# Fitting a helical minibinder to a thymidylate kinase-like surface

This site asks a binder to cover a mostly helical patch of phenylalanines and valines while accommodating the polar and charged groups around it. Burying hydrocarbon is generally favorable, but taking water from a charge is costly unless a partner replaces it. The target was a thymidylate kinase-like domain-containing protein from unclassified Deltaproteobacteria. All structures and outcomes here are model predictions, untested by experiment.

Target sequence: MSIQQNRESYPVIVIEGLDGVGKSTLTRKLTEAIGGVLLGTPPVFELEVLGFARKHFDDQPAVVRRAFYRFGNVVVSEQARALRVDRPVVIDRYWPSTVAFAVGNGESVEVTQWLGRYPDELLKPDLLILLTADERARLARHQGRGTDATVEEQRLERQKPIREKIVEVYLTFEPVVVDTSELNPEAVLEAVLGKLPKRV

Starting minibinder, 86 residues: MRGEDDFFALLREIFEALADFAEGDSDDLPDLDSEEDYEVFREFIRSNPDSERSDESIRKTFDRLREPLRQLAEALREVRRRRRRR

This is the structural model for those sequences.
């Protein structure tokens, strides 16, 4: 009992997945259920200043966008380090997404060195969840709600070979996979809650 | 708190300068090389949360934040150089 409470940080949980797998619904529900805080990468939804910057840089060439997202990964990592002292941290997209979209977009060979590896400056999460869904479930959920996906996300994720490559990159980080194809939002939440890390 | 507000203001200034450079409205690229910038970051770290981190550790982390910013600036410079050759 006493050993648990004062030396342990709260968990840092990263949620990854293609648009339409139920990620945004899960991240909100999970964060609420565990009394945590939700961060994004880049942290545009939590830091107004980076929301401004993302809007500007989404129209820039890929090399600039990747550099911006890499910077955002460092900011989110430092936020998570600070916040995890007080509460669980849920991160909606992190380093695995930065690598996955770079590979999916056909960016330089240098990116392949990053497969499955976190740079030393980035916090390694306690849990990485990859949400997946079959094509039918993904399309149904996409039509049943609006999308906030960027132009690049929409372009890359429309192409099946590229979607598959993005998922392959996610898998190099050895995530815990939760298939949402046959699960409603509450069942997805239950499945993820069952995966939460024990004491560290 | 002043430390947190000051850090976000610094980030805003940096990204506004990067945007101005990218659009050709400025020739200046921002960096995090000044001691004032470090002190803003240090106050951010110290203000929240309760931190065990030494000044050495904070400085190391700050240096690691500078590297991605430098890479972003270099990428912007290269993009603009290629456009101007037209």
């Amino acid at each position: 009992m006493s050993i648990q409470q004062n030396r342990e940080s709260y968990p840092v949980i990263v949620i990854e997945g293609l648009d339409g797998v139920g990620k945004s619904t899960l991240t909100r529900k999970l964060t609420e259920a565990i009394g945590g805080v939700l961060l994004g990468t880049p942290p545009v939804f939590e830091l107004e200043v980076l929301g401004f910057a993302r809007k500007h840089f989404d129209d820039q060439p890929a090399v600039v966008r990747r550099a911006f997202y890499r910077f955002g990964n460092v900011v989110v990592s430092e936020q998570a380090r600070a916040l995890r002292v007080d509460r669980p941290v849920v991160i909606d997209r992190y380093w695995p997404s930065t690598v996955a979209f770079a590979v999916g977009n056909g960016e330089s060979v240098e990116v392949t060195q990053w497969l499955g590896r976190y740079p030393d400056e980035l916090l390694k999460p306690d849990l990485l969840i990859l949400l997946t869904a079959d094509e039918r479930a993904r399309l149904a959920r996409h039509q049943g709600r609006g999308t906030d996906a960027t132009v690049e996300e929409q372009r890359l994720e429309r192409q099946k070979p590229i979607r598959e490559k993005i998922v392959e990159v996610y898998l190099t980080f050895e995530p815990v996979v939760v298939d949402t194809s046959e699960l409603n939002p509450e069942a997805v939440l239950e499945a993820v809650l069952g995966k939460l890390p024990k004491r560290v | 708190m002043r430390g947190e507000d000051d850090f976000f203001a610094l980030l805003r200034e940096i990204f506004e300068a990067l945007a101005d450079f990218a659009e050709g409205d400025s020739d200046d690229l921002p960096d995090l090389d000044s001691e004032e910038d470090y002190e803003v970051f240090r106050e951010f770290i110290r203000s929240n949360p309760d931190s065990e981190r030494s000044d050495e550790s904070i400085r190391k982390t700050f240096d690691r934040l500078r590297e991605p910013l430098r890479q972003l600036a270099e990428a912007l410079r290269e993009v603009r150089r290629r456009r101007r050759r037209r």

At the start, binder helices 1 and 3 lay across target F57, F68 and F71. Each design was made from the current lead and compared with it, beginning with this sequence.

## Around target E78

A22H+R53L ranked lower than the starting design. Binder A22, in helix 1, had only grazed target Q60, while binder R53, in a loop, had formed a salt bridge with target E78. The mutant could not be placed reliably on the target, so its contacts were unknown. Either losing the charge pair or adding a histidine ring may have hurt, and neither mutation was kept.

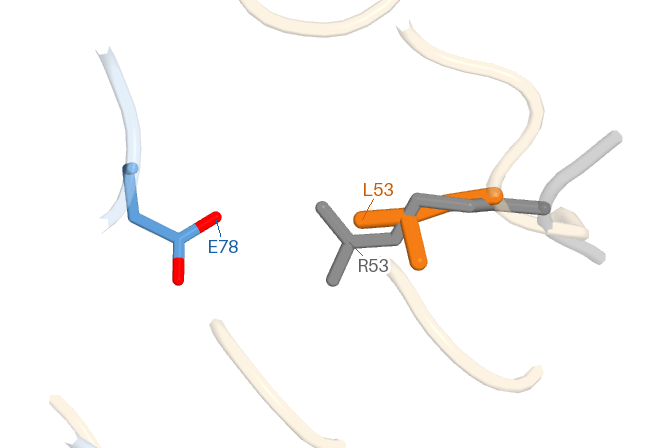
R53L near target E78, with the variant laid onto the earlier pose, the old side chain gray, the new one orange and the target residue blue. These views use one predicted model apiece and draw its polar contacts as dashes; some don't hold up in repeat predictions, and the text doesn't count them.

T61S, in binder helix 3, gave a large predicted gain. Threonine had rested against target E78, whereas serine formed a hydrogen bond with it. Removing the methyl group may have freed the hydroxyl to turn toward the carboxylate. Binder L11, I14 and F41 also picked up target V75, F71 and E78, respectively, while binder F15 left target F57 and binder L72 left target V64. This design became the current lead.

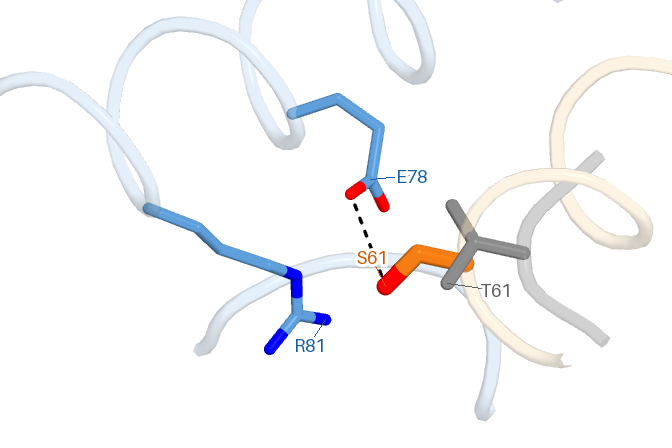
T61S beside target E78 and R81.

## The middle of helix 1, with helix 3 and the loop

A19I+S61K was inferior by the score. In helix 1, binder A19 had touched target F52 and H56, and isoleucine extended that reach to A53 and F57. Lysine at binder position 61, however, gave up the hydrogen bond and only brushed target E78. Binder F41, N48 and L65 also lost contact with target E78, V85 and V75, respectively. A long, flexible lysine need not pair with a nearby glutamate, and the losses around it may have outweighed the added packing. The pair was dropped.

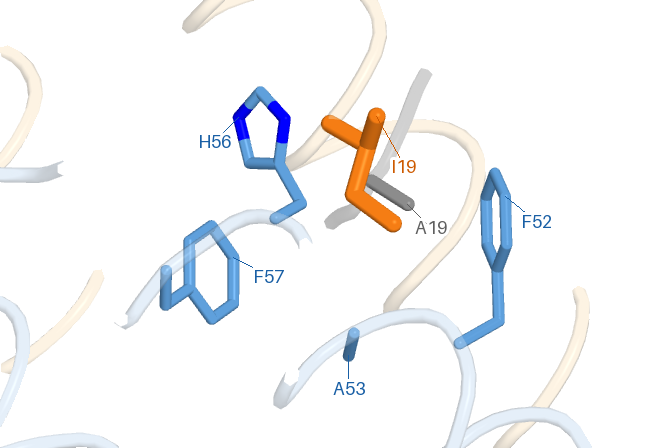
A19I among target F52, A53, H56 and F57.

A19I+D50E ranked far higher. Binder I19 again spanned target F52, A53, H56 and F57, plausibly filling space that alanine had left open among the rings. In the binder loop, D50 had lain against target R7 and made a backbone hydrogen bond with it, whereas E50 only skimmed target V85 and D86. Binder I14 lost its contact with target F71. The isoleucine offered the clearer chemical explanation, but neither mutation was tried alone, so the credit belonged to the pair. Both joined T61S in the current lead.

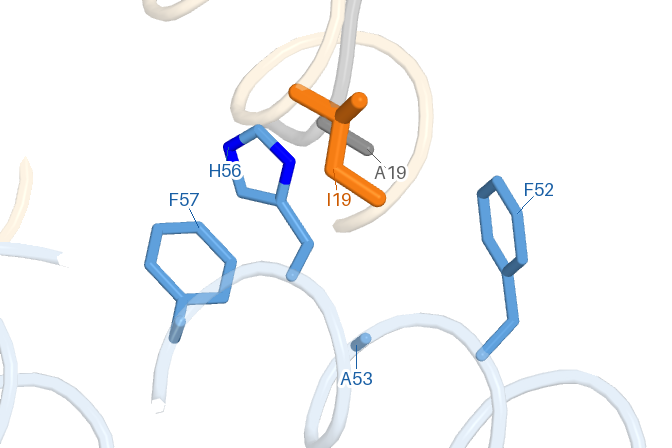
A19I with target F52, A53, H56 and F57 around it.

## The hydrophobic face of helix 1

F8E brought a predicted loss. Binder F8, early in helix 1, had leaned on target F45, and the glutamate lay against target L47 instead. Binder L72 also came away from target F71. Trading an aromatic pairing for a carboxylate beside a leucine probably suited this nonpolar edge poorly, and F8 was retained.

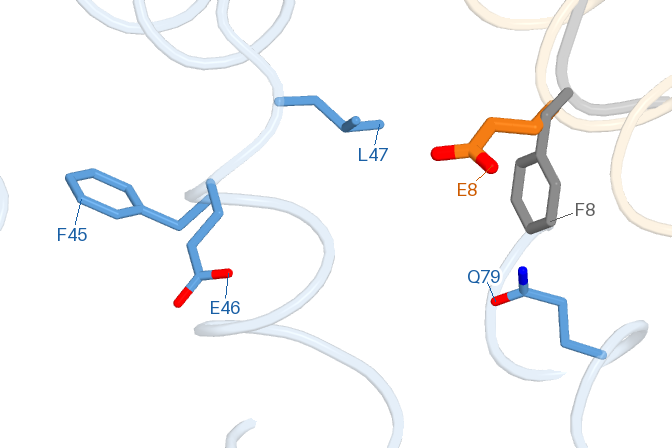
F8E near target F45, E46, L47 and Q79.

With I19L, the design was far inferior by the score. Leucine kept target F52 and H56 but no longer reached A53 or F57. Elsewhere, binder I14 gained target F71 and binder E16 gained target V49, while binder A75 lost target V63. Leucine and isoleucine are equal in size and similarly hydrophobic, so the result pointed to shape: branching next to the backbone seemed to fit this spot better. I19 stayed.

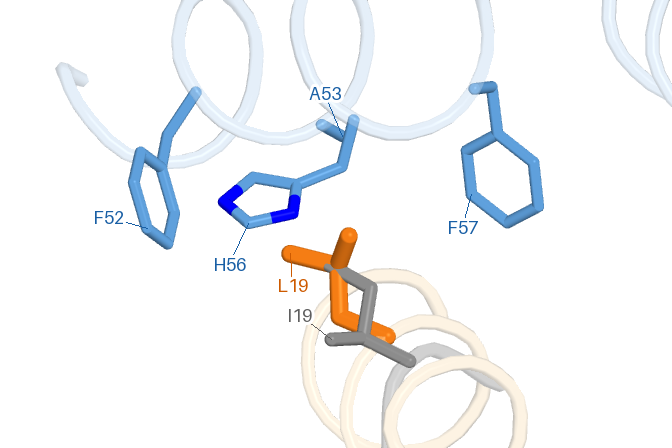
I19L against target F52, A53, H56 and F57.

## The loop and the adjoining part of helix 3

N48I ranked lower and was set aside. The binder's loop asparagine had touched target V85, but isoleucine found no consistent partner. Binder L11, F44 and L72 lost target V75, A82 and F71, respectively, although binder F15 gained target F57 and binder R64 settled against target R81. Binder E50 also approached target D86, another negative charge. The loop may have shifted, which would explain why a more hydrophobic residue made no use of the valine.

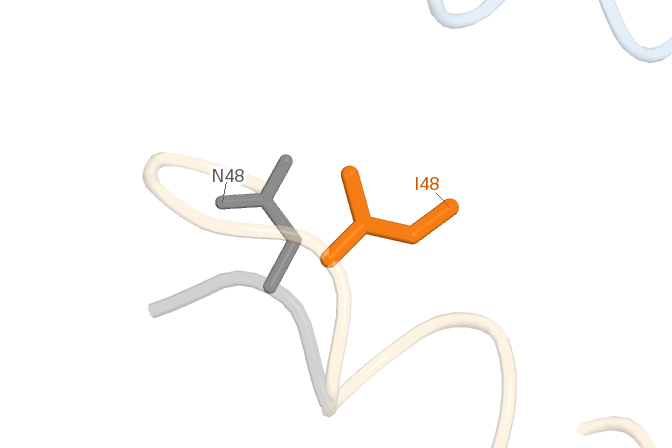
N48I, with the old binder laid onto the new pose and no target residue near enough to draw.

S61I produced a large predicted loss. Isoleucine still touched target E78 but had no hydroxyl to offer it. Binder R64 lost its salt bridge to that glutamate and moved away from target R81, while binder R53 came near the same positive charge. Binder F44 left target A82, though binder L11 and L65 gained target F71. Alongside the threonine and lysine designs, this suggested that position 61 favored a small, unbranched hydrogen-bond donor. Serine was kept.

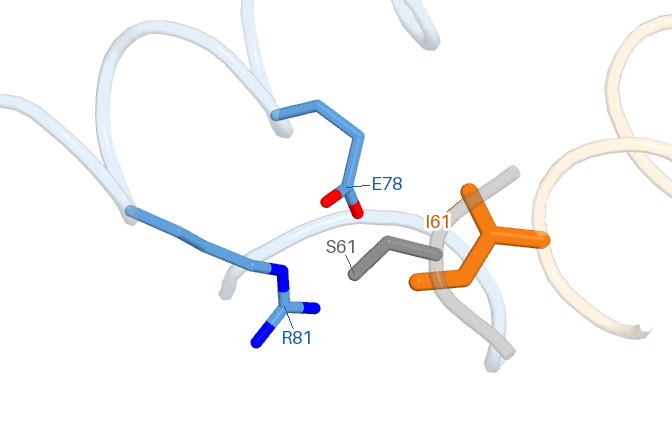
S61I next to target E78 and R81.

## Helix 1 at positions 19 and 11

I19N ranked far below the current lead. Where isoleucine had met target F52, A53, H56 and F57, asparagine touched only H56. Its amide was probably a poor match for the phenylalanine rings, since burying a polar group without a partner is costly. The current lead was unchanged.

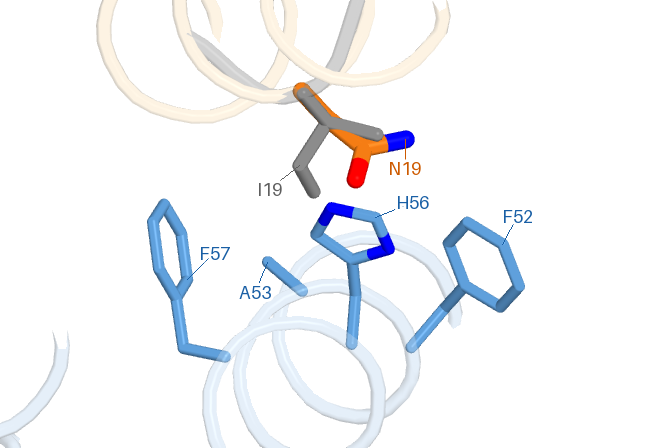
I19N beside target F52, A53, H56 and F57.

L11M was far inferior by the score and was discarded. Binder L11 had sat on target V75, whereas methionine reached to target F45. The flexible, unbranched chain may have left the valine less well covered, although this exchange alone did not clearly explain so large a drop.

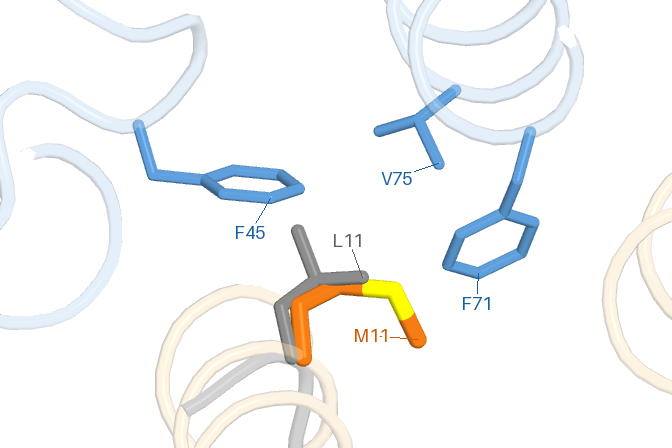
L11M among target F45, F71 and V75.

For L11Y, the outcome was a predicted loss. Tyrosine preserved the contact with target V75, and binder I14 gained target F71, so the contacts did not account for the result. A rigid ring with a polar tip may have fitted less comfortably than leucine, while staying on the valine may have made it less damaging than methionine. L11 remained.

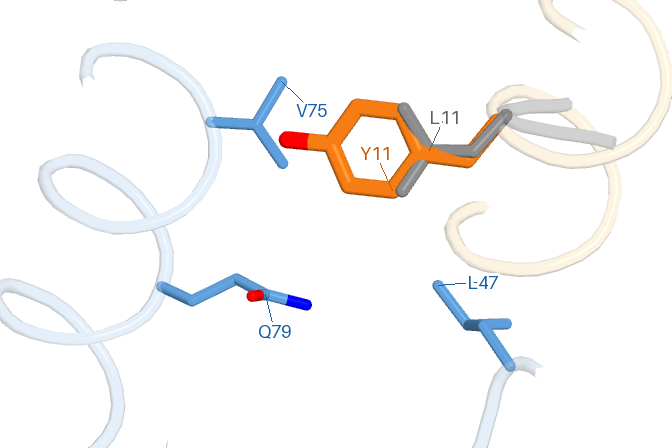
L11Y near target L47, V75 and Q79.

## Charged positions along the rim

R64S, in helix 3, ranked far lower. Binder R64 had formed a salt bridge with target E78 and touched target E121, despite lying near positively charged target R81. Serine retained only the E121 contact. Binder R53 took up a salt bridge with target E78, but binder L65 and L72 lost target E78 and F71, respectively. The long arginine was apparently worth its nearby repulsion, and a bridge from the loop seemed no substitute. R64 was kept.

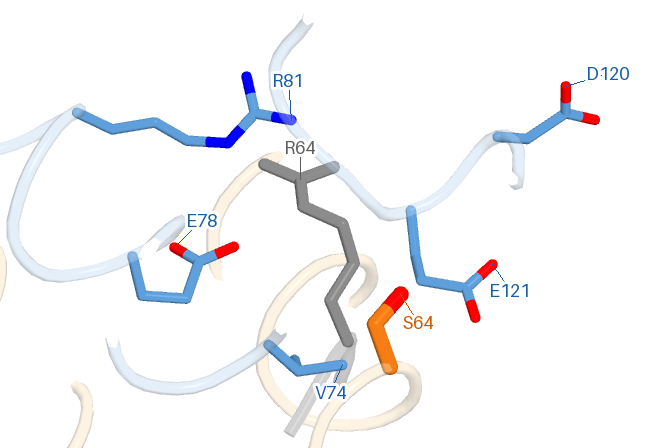
R64S with target V74, E78, R81, D120 and E121.

E23Q, in helix 1, led to a large predicted loss and was not carried forward. Both side chains rested against target H56. Binder E16 gained target V49, and binder E50 drew close to the like charge of target D86. Glutamate may have complemented the histidine better, particularly if the ring carried some positive charge, but the local contacts left the loss unexplained.

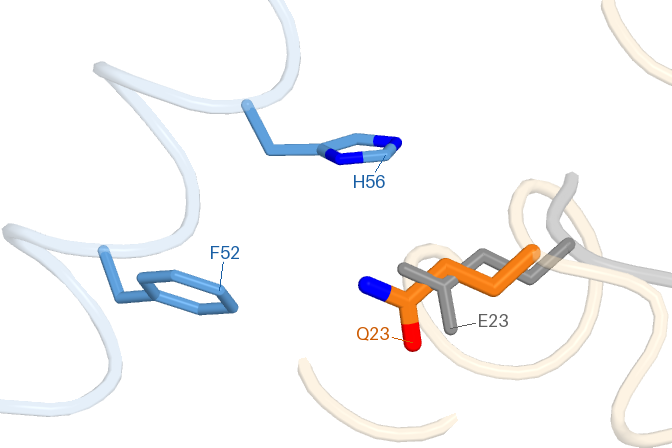
E23Q beside target F52 and H56.

## Helix 1 aromatics and helix 3

F15L+R64M proved far inferior by the score. Binder F15 had nestled against target A53, F68 and F71; leucine kept A53 and F68 but exchanged F71 for V49. Methionine at binder position 64 still touched target E121 but could not form the salt bridge with target E78. Binder L65 also left that glutamate, and binder E50 neared target D86. Lost aromatic packing and lost charge pairing were both plausible causes, and their shares could not be separated. Neither mutation was adopted.

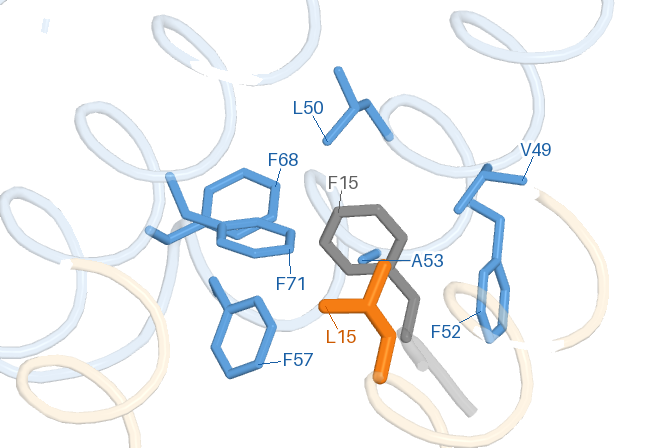
F15L among target V49, L50, F52, A53, F57, F68 and F71.

F8Y+Q71L ranked far lower, leaving the current lead in place. Binder Y8 abandoned target F45 for L47 and hydrogen-bonded to target Q79. In helix 3, binder Q71 had lightly touched target A67 and R70, whereas leucine made no lasting contact. Binder N48 gained a hydrogen bond to the backbone of target A82, and binder L72 lost target F71. The departure from target F45 echoed F8E, but a leucine without a partner could also have contributed.

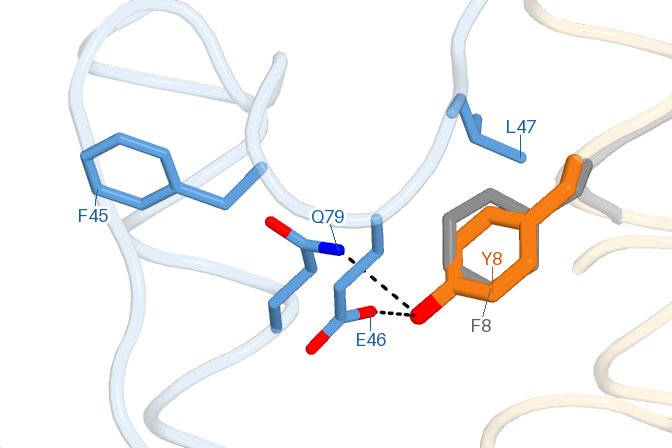
F8Y near target F45, E46, L47 and Q79.

## The whole interface

The best design carried A19I+D50E+T61S. It ranked far higher than the start, and its interface was predicted with confidence.

Final sequence: MRGEDDFFALLREIFEALIDFAEGDSDDLPDLDSEEDYEVFREFIRSNPESERSDESIRKSFDRLREPLRQLAEALREVRRRRRRR

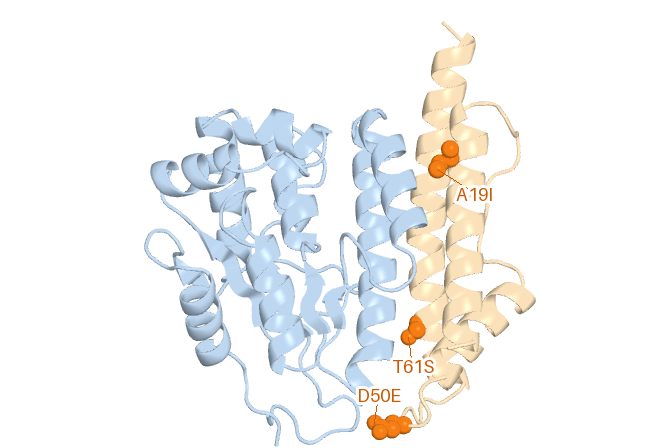
The final complex, with the target pale blue, the binder pale orange and the side chains that differ from the start as orange spheres.

The predictions favored a closely fitted hydrophobic face on binder helix 1: F8 against target F45, L11 on target V75, F15 against target F68 and F71, and I19 among target F52, A53, H56 and F57. Binder L65, P68, L69, L72, A75, L76 and V79 completed the nonpolar surface from helix 3, though none was varied. At the rim, the predictions favored a small hydroxyl at binder position 61 and arginine at 64, both engaging target E78, with glutamate at binder position 23 beside target H56. Binder E50 was supported only together with I19.

They disfavored extra bulk at binder position 61, polar groups at 8 and 19, removal of charge at 23 or 64, and isoleucine at loop position 48. Even mild hydrophobic swaps at binder positions 11 and 19 brought large predicted losses, suggesting that this target rewards side-chain shape as well as hydrophobicity.